# Antibody mutations at the tryptophan-bearing motif of a glutaredoxin domain

A tryptophan within a Cys-Pro-Trp-Cys motif distinguishes this site on the target, a glutaredoxin domain-containing protein. The binder is an antibody Fv, numbered sequentially along each chain. All structures, and every rise or fall in binding, are computed and have not been checked by experiment.

Target: MKVEMYTLSTCPWCNKTKEFFKEKNIDFNYIDYDLADDEEKKRIIADMRQSAGQTSFPFVKIDDEVVVGYDIDKYEELIAKAS

Starting Fv: VH: EVKLEESGGGLVQPGGSMKLSCAASGFDISNYAMDWVRQSPEKGLEWVAEIMGGSKNPAIHYAESVKGRFTVSRDDSKSSVYLQMNSLRAEDTGIYYCSGPDGRYWGQGTLVTVSA VL: QVVLTQSPGIMSASPGEKVTITCSASSSDSYMYWFQQKPGTSPKLWIYSTSNLISGVPARFRGSGSGTSYSLTISRMEAEDAATYYCQQFKDETWTFGGGTKLEIK

In the starting model, the heavy chain meets target Leu8, Thr10, Cys11, Asp34, Thr55 and Ser56. The light chain covers target Ser9, Thr10 and the helix bearing Pro12, Trp13, Asn15 and Lys16. Each variant is made from, and compared with, the working design, meaning the best so far.

## Heavy-chain asparagine 31 to leucine

With leucine at this CDR-H1 position, predicted affinity is much higher. Asn31 hydrogen-bonds to target Thr55, whereas leucine packs against target Tyr33, Ile45 and Thr55, a largely nonpolar patch that probably suits a hydrocarbon side chain. Heavy-chain Glu50 gains a hydrogen bond to target Trp13, and heavy-chain Gly54 loses its backbone bond to Thr55. This becomes the working design.

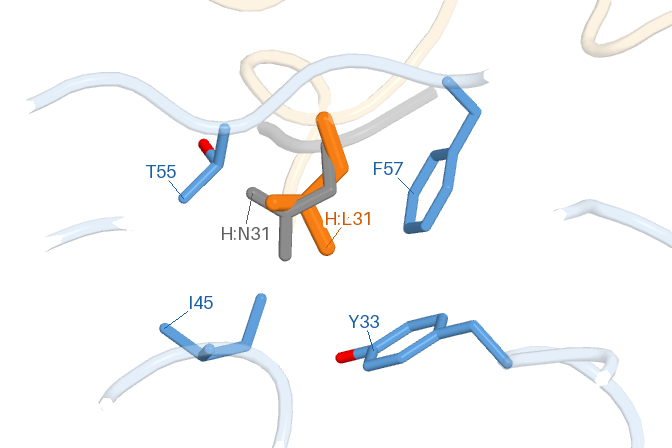
Heavy-chain asparagine 31 (old, gray) to leucine (new, orange), with target Tyr33, Ile45, Thr55 and Phe57 (blue). Here and below, any dashes link polar atoms that lie close in one sampled model; the text goes by what most predictions agree on, which may be fewer bonds.

## Light-chain tyrosine 33 to leucine

This CDR-L1 variant is predicted to bind worse and is dropped. The tyrosine hydrogen-bonds to the backbone of target Thr10 and rests on Pro12. Leucine has no hydroxyl to offer, which may explain why the Fv docks differently, placing it against target Gly53.

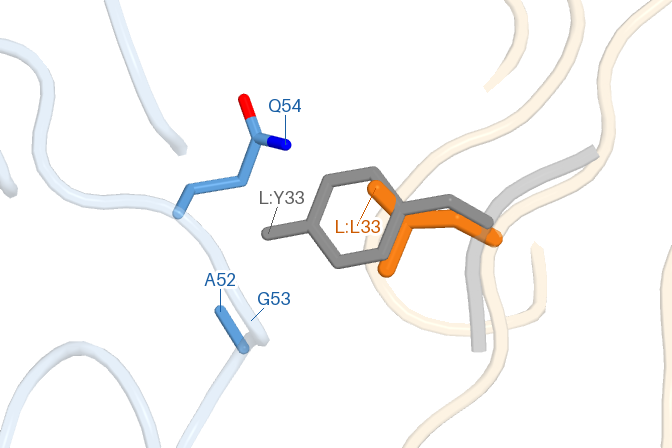
Light-chain tyrosine 33 to leucine near target Ala52, Gly53 and Gln54, with the old binder superposed on the new pose.

## Heavy-chain glycine 54 to serine

Serine at this CDR-H2 position is predicted to be very harmful. Glycine only grazes target Gln54, Thr55 and Ser56, yet the variant cannot be placed reliably. The loop may need glycine's small size or backbone freedom, and glycine stays.

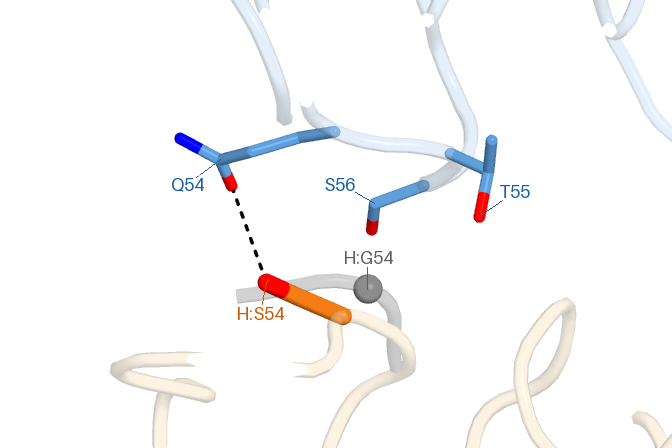
Heavy-chain glycine 54 to serine, with target Gln54, Thr55 and Ser56.

## Heavy-chain lysine 56 to tyrosine and proline 101 to glutamine

The pair is predicted to stabilize the complex, and both enter the working design. In CDR-H3, Pro101 only brushes target Leu8 and Thr10, whereas glutamine hydrogen-bonds to Thr10 and Asp34, also using the backbone that proline restricts. Position 56 loses its faint contact with target Gln54. Heavy-chain Gly54 gains a bond to target Ser56, while heavy-chain Glu50 and Arg104 lose theirs to Trp13 and Thr10. Glutamine is the likelier contributor, although it is not isolated.

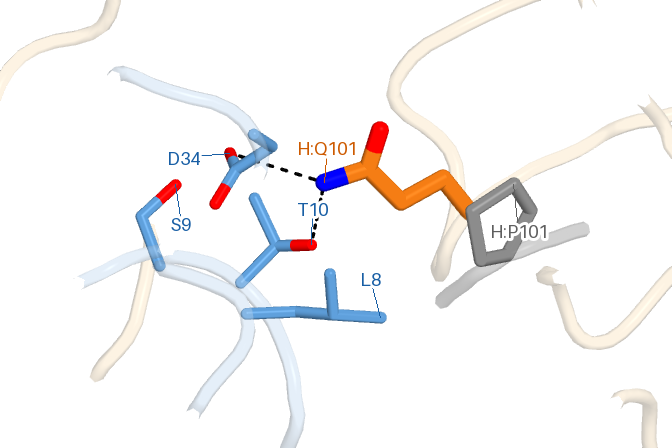
Heavy-chain proline 101 to glutamine, with target Leu8, Ser9, Thr10 and Asp34.

## Heavy-chain aspartate 102 to phenylalanine; light-chain phenylalanine 90 to serine

This variant is a far poorer predicted binder and is discarded. Heavy-chain position 102 trades hydrogen bonds with target Thr10 and the Cys11 backbone for packing on Cys11, Pro12 and Trp13. Light-chain Ser90 still touches Pro12 and Trp13 and adds a backbone bond to target Lys16, but neighboring Glu93 and Trp95 lose their packing. Weaker coverage by CDR-L3 may contribute.

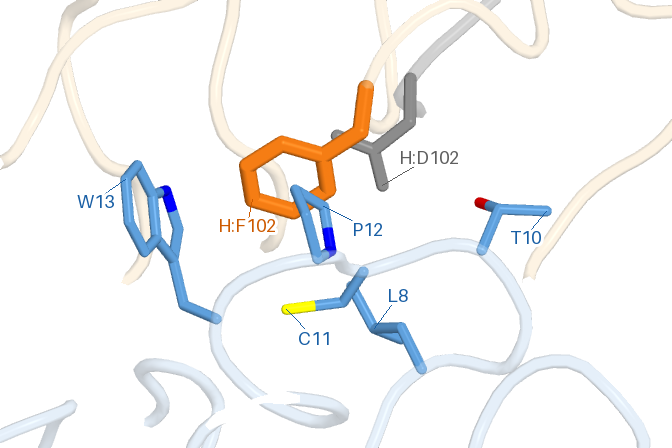
Heavy-chain aspartate 102 to phenylalanine, with target Leu8, Thr10, Cys11, Pro12 and Trp13.

## Heavy-chain leucine 31 to isoleucine

The exchange is predicted to be harmless, with no clear gain. Isoleucine covers the same target Tyr33, Ile45 and Thr55, suggesting that nonpolar bulk matters more than branching. Leucine is retained.

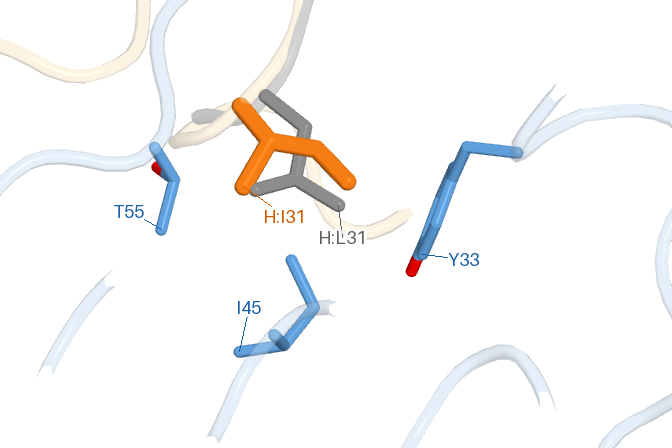
Heavy-chain leucine 31 to isoleucine, with target Tyr33, Ile45 and Thr55.

## Heavy-chain serine 55 to asparagine; light-chain tyrosine 31 to histidine, tyrosine 48 to glycine and tryptophan 95 to tyrosine

Predicted affinity is about the same, and none is adopted. Heavy-chain position 55 remains peripheral. On the light chain, His31 keeps target Asn15 but loses Glu19, Gly48 gives up Ser9 and Thr10, and Tyr95 preserves packing on Pro12. New contacts, including a salt bridge from light-chain Asp29 to target Lys16, may offset the losses.

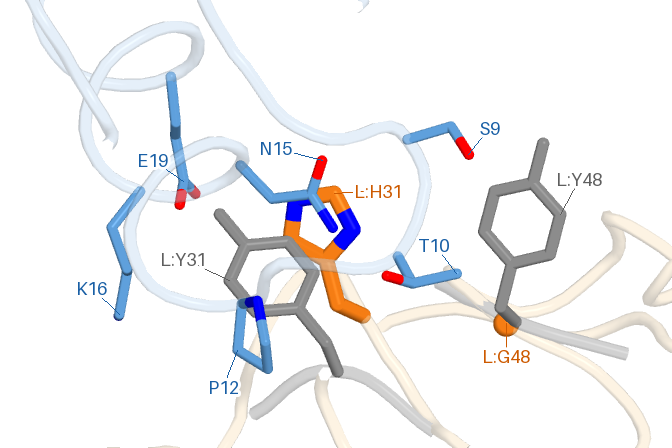
Light-chain tyrosine 31 to histidine and tyrosine 48 to glycine, with target Ser9, Thr10, Pro12, Asn15, Lys16 and Glu19.

## Heavy-chain tyrosine 32 to tryptophan and aspartate 102 to phenylalanine

Together these are predicted to destabilize the complex greatly, so neither is kept. The larger ring at 32 loses tyrosine's packing on target Leu8. Phe102 again replaces hydrogen bonds with packing, spanning target Thr10 to Trp13, while light-chain Tyr33 and Trp95 lose their hold on Thr10 and Pro12. Either mutation could be responsible.

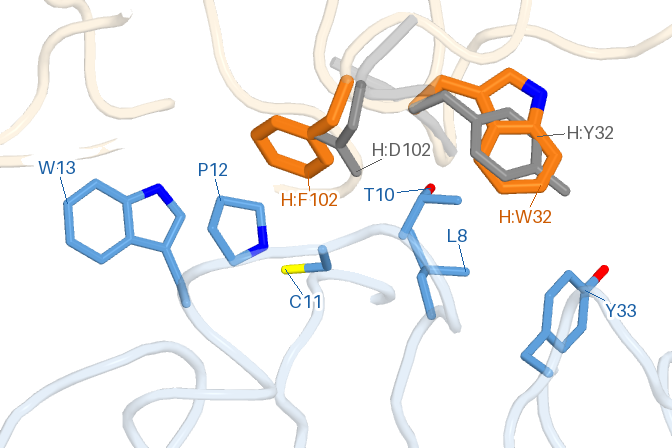
Heavy-chain tyrosine 32 to tryptophan and aspartate 102 to phenylalanine, with target Leu8, Thr10 to Trp13, and Tyr33.

## Heavy-chain glycine 53 to alanine, glycine 54 to serine and glutamine 101 to asparagine; light-chain glutamate 93 to threonine

The combination is predicted to bind far worse and is set aside. The Fv docks differently: heavy-chain Asn101 leaves target Thr10 and Asp34 for Gln54 and Ser56, Ala53 meets Phe57, and Ser54 loses the bond to Ser56. Light-chain position 93 moves from target Trp13 to Lys42. Ser54, already unfavorable alone, is a plausible contributor.

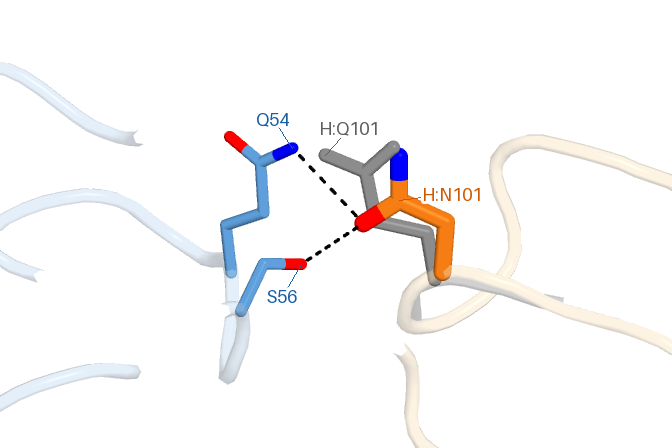
Heavy-chain glutamine 101 to asparagine near target Gln54 and Ser56, with the old binder superposed on the new pose.

## Heavy-chain glutamine 101 to asparagine

Predicted affinity is much lower with the shorter amide, so glutamine remains. Asparagine still hydrogen-bonds to target Thr10 and Asp34, and only the bond from heavy-chain Gly54 to target Ser56 disappears. Reaching with one less methylene may strain the fit, but the contacts hardly explain so large a drop.

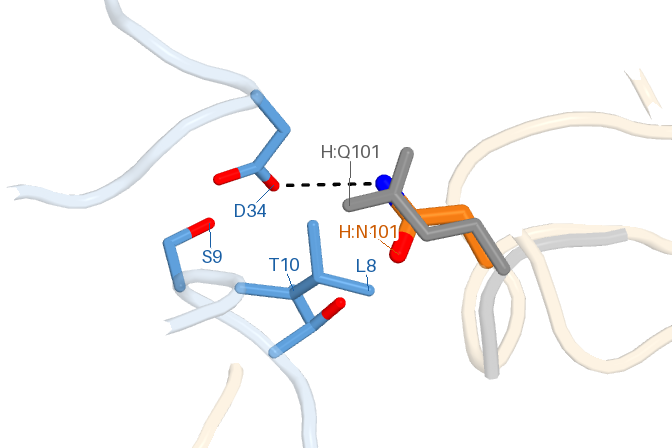
Heavy-chain glutamine 101 to asparagine, with target Leu8, Ser9, Thr10 and Asp34.

## Heavy-chain glycine 54 to serine and glutamine 101 to asparagine

This pairing is predicted to be very harmful, as each mutation is alone, and is dropped. The pose shifts, and the bonds from these positions to target Ser56, Thr10 and Asp34 vanish. Heavy-chain Asp102 also loses its hydrogen bond to Thr10.

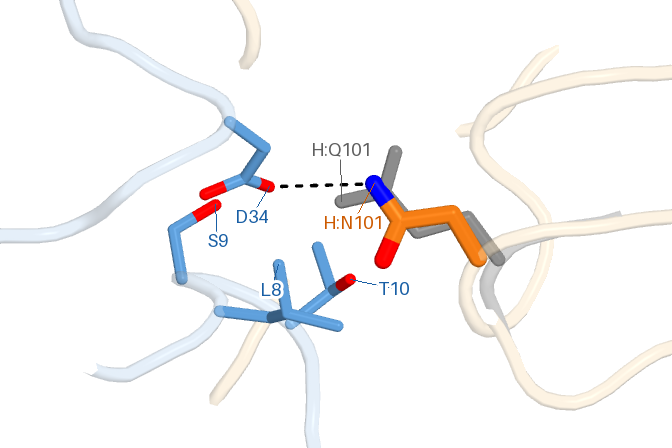
Heavy-chain glutamine 101 to asparagine, alongside target Leu8, Ser9, Thr10 and Asp34.

## Light-chain tyrosine 48 to glutamate

Glutamate at this framework position gives a much poorer predicted binder and is not kept. Tyrosine's packing on target Ser9 and Thr10 is lost, and the Fv reorients. Because glycine was tolerated here among other mutations, the added charge may matter more than the missing ring.

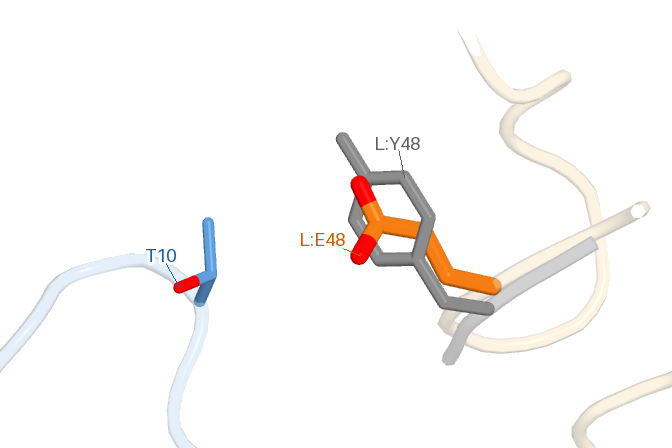
Light-chain tyrosine 48 to glutamate near target Thr10, with the old binder superposed on the new pose.

## Heavy-chain leucine 31 to arginine

Arginine is predicted to destabilize the complex severely, and leucine stays. Packing on target Tyr33, Ile45 and Thr55 gives way to a hydrogen bond with the Phe57 backbone in another pose. The nonpolar patch probably accommodates a long, charged side chain poorly.

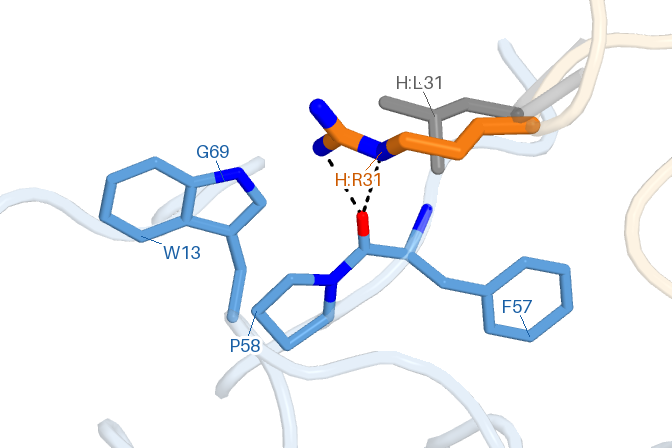
Heavy-chain leucine 31 to arginine near target Trp13, Phe57, Pro58 and Gly69, with the old binder superposed on the new pose.

## Light-chain tryptophan 95 to valine

This CDR-L3 variant is predicted to bind much worse and is discarded. Valine loses tryptophan's contact with target Pro12, and gains elsewhere do not compensate. Aromatic rings pack well against proline, and tyrosine kept this contact, so valine is probably too short.

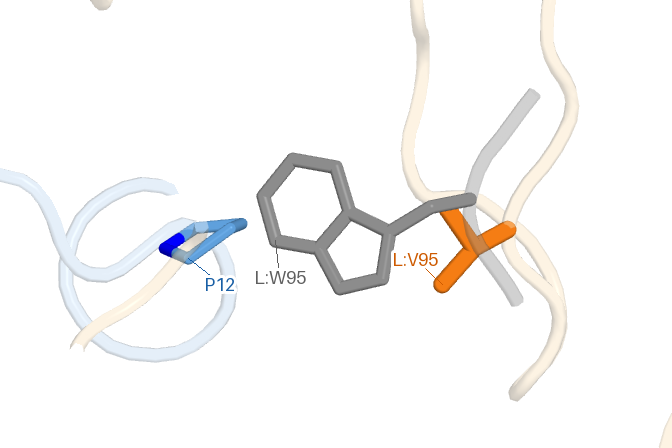
Light-chain tryptophan 95 to valine, with target Pro12.

## Light-chain tyrosine 31 to threonine and tyrosine 48 to glutamine

Predicted affinity is far lower, leaving the working design unchanged. The tyrosines cover target Asn15 and Glu19, and Ser9 and Thr10, respectively. No dependable pose emerges for the variant, so contacts cannot show which mutation is responsible.

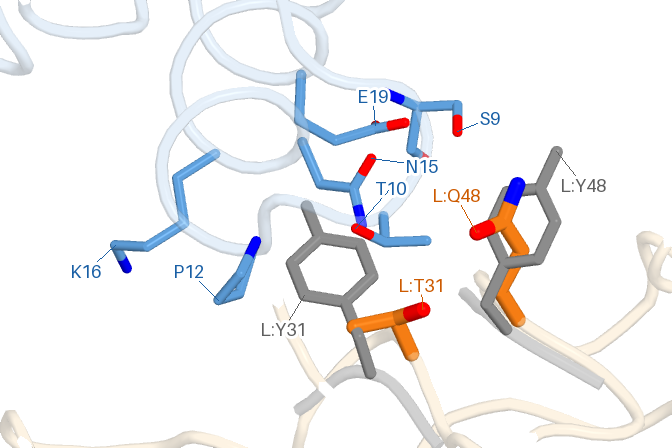
Light-chain tyrosine 31 to threonine and tyrosine 48 to glutamine, superposed on the earlier pose, with target Ser9, Thr10, Pro12, Asn15, Lys16 and Glu19.

## Heavy-chain glycine 53 to aspartate and aspartate 102 to phenylalanine; light-chain tyrosine 31 to glutamine and lysine 91 to aspartate

This set is predicted to be helpful and is carried forward. Heavy-chain Asp53 hydrogen-bonds to target Ser56, which glycine only grazed, while Gly54 loses its bond there. Heavy-chain Phe102 exchanges polar bonds for packing on target Cys11, Pro12 and Trp13. On the light chain, Gln31 loses the packing on target Asn15 and Glu19, position 91 remains out of contact, Leu45 gains Thr10, and Phe90 and Glu93 release Trp13. No mutation can be credited alone, and Phe102's earlier results suggest that its value depends on context.

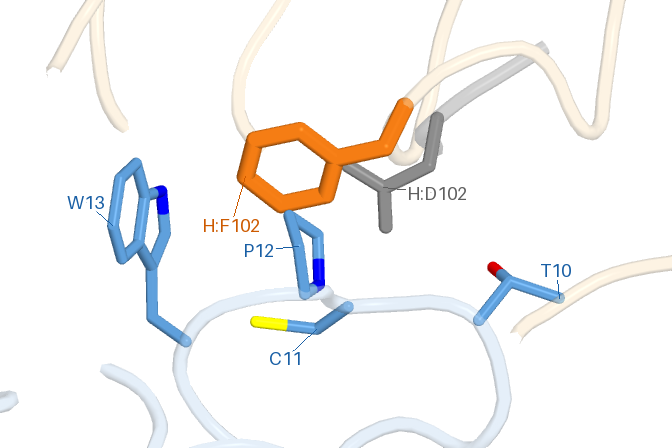
Heavy-chain aspartate 102 to phenylalanine, with target Thr10, Cys11, Pro12 and Trp13.

## The resulting design

This last variant is the best overall, with a confidently modelled interface and much higher predicted affinity than the start. It carries heavy-chain Leu31, Asp53, Tyr56, Gln101 and Phe102, and light-chain Gln31 and Asp91.

Final Fv: VH: EVKLEESGGGLVQPGGSMKLSCAASGFDISLYAMDWVRQSPEKGLEWVAEIMDGSYNPAIHYAESVKGRFTVSRDDSKSSVYLQMNSLRAEDTGIYYCSGQFGRYWGQGTLVTVSA VL: QVVLTQSPGIMSASPGEKVTITCSASSSDSQMYWFQQKPGTSPKLWIYSTSNLISGVPARFRGSGSGTSYSLTISRMEAEDAATYYCQQFDDETWTFGGGTKLEIK

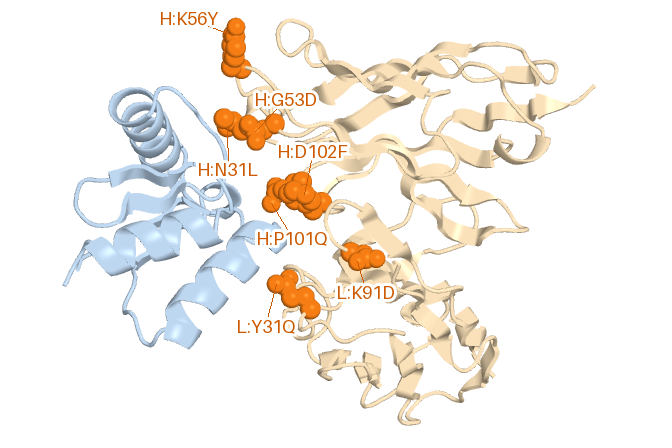
The final complex, with the target pale blue, the binder pale orange and side chains that differ from the start as orange spheres.

## What the target asks of a binder

The predictions favor leucine or isoleucine at heavy-chain 31, against target Tyr33, Ile45 and Thr55, and glycine at heavy-chain 54. Around target Thr10 and Asp34 they favor polar partners: heavy-chain Gln101 and light-chain Tyr33, alongside the untested salt bridge from heavy-chain Arg104. Target Pro12 appears to suit aromatic neighbors, such as light-chain Phe90 and a ring at light-chain 95. Heavy-chain Asp53 and Phe102 are supported only within their combination.

The predictions disfavor arginine at heavy-chain 31, serine at 54 and asparagine at 101, along with leucine at light-chain 33, glutamate at 48 and valine at 95.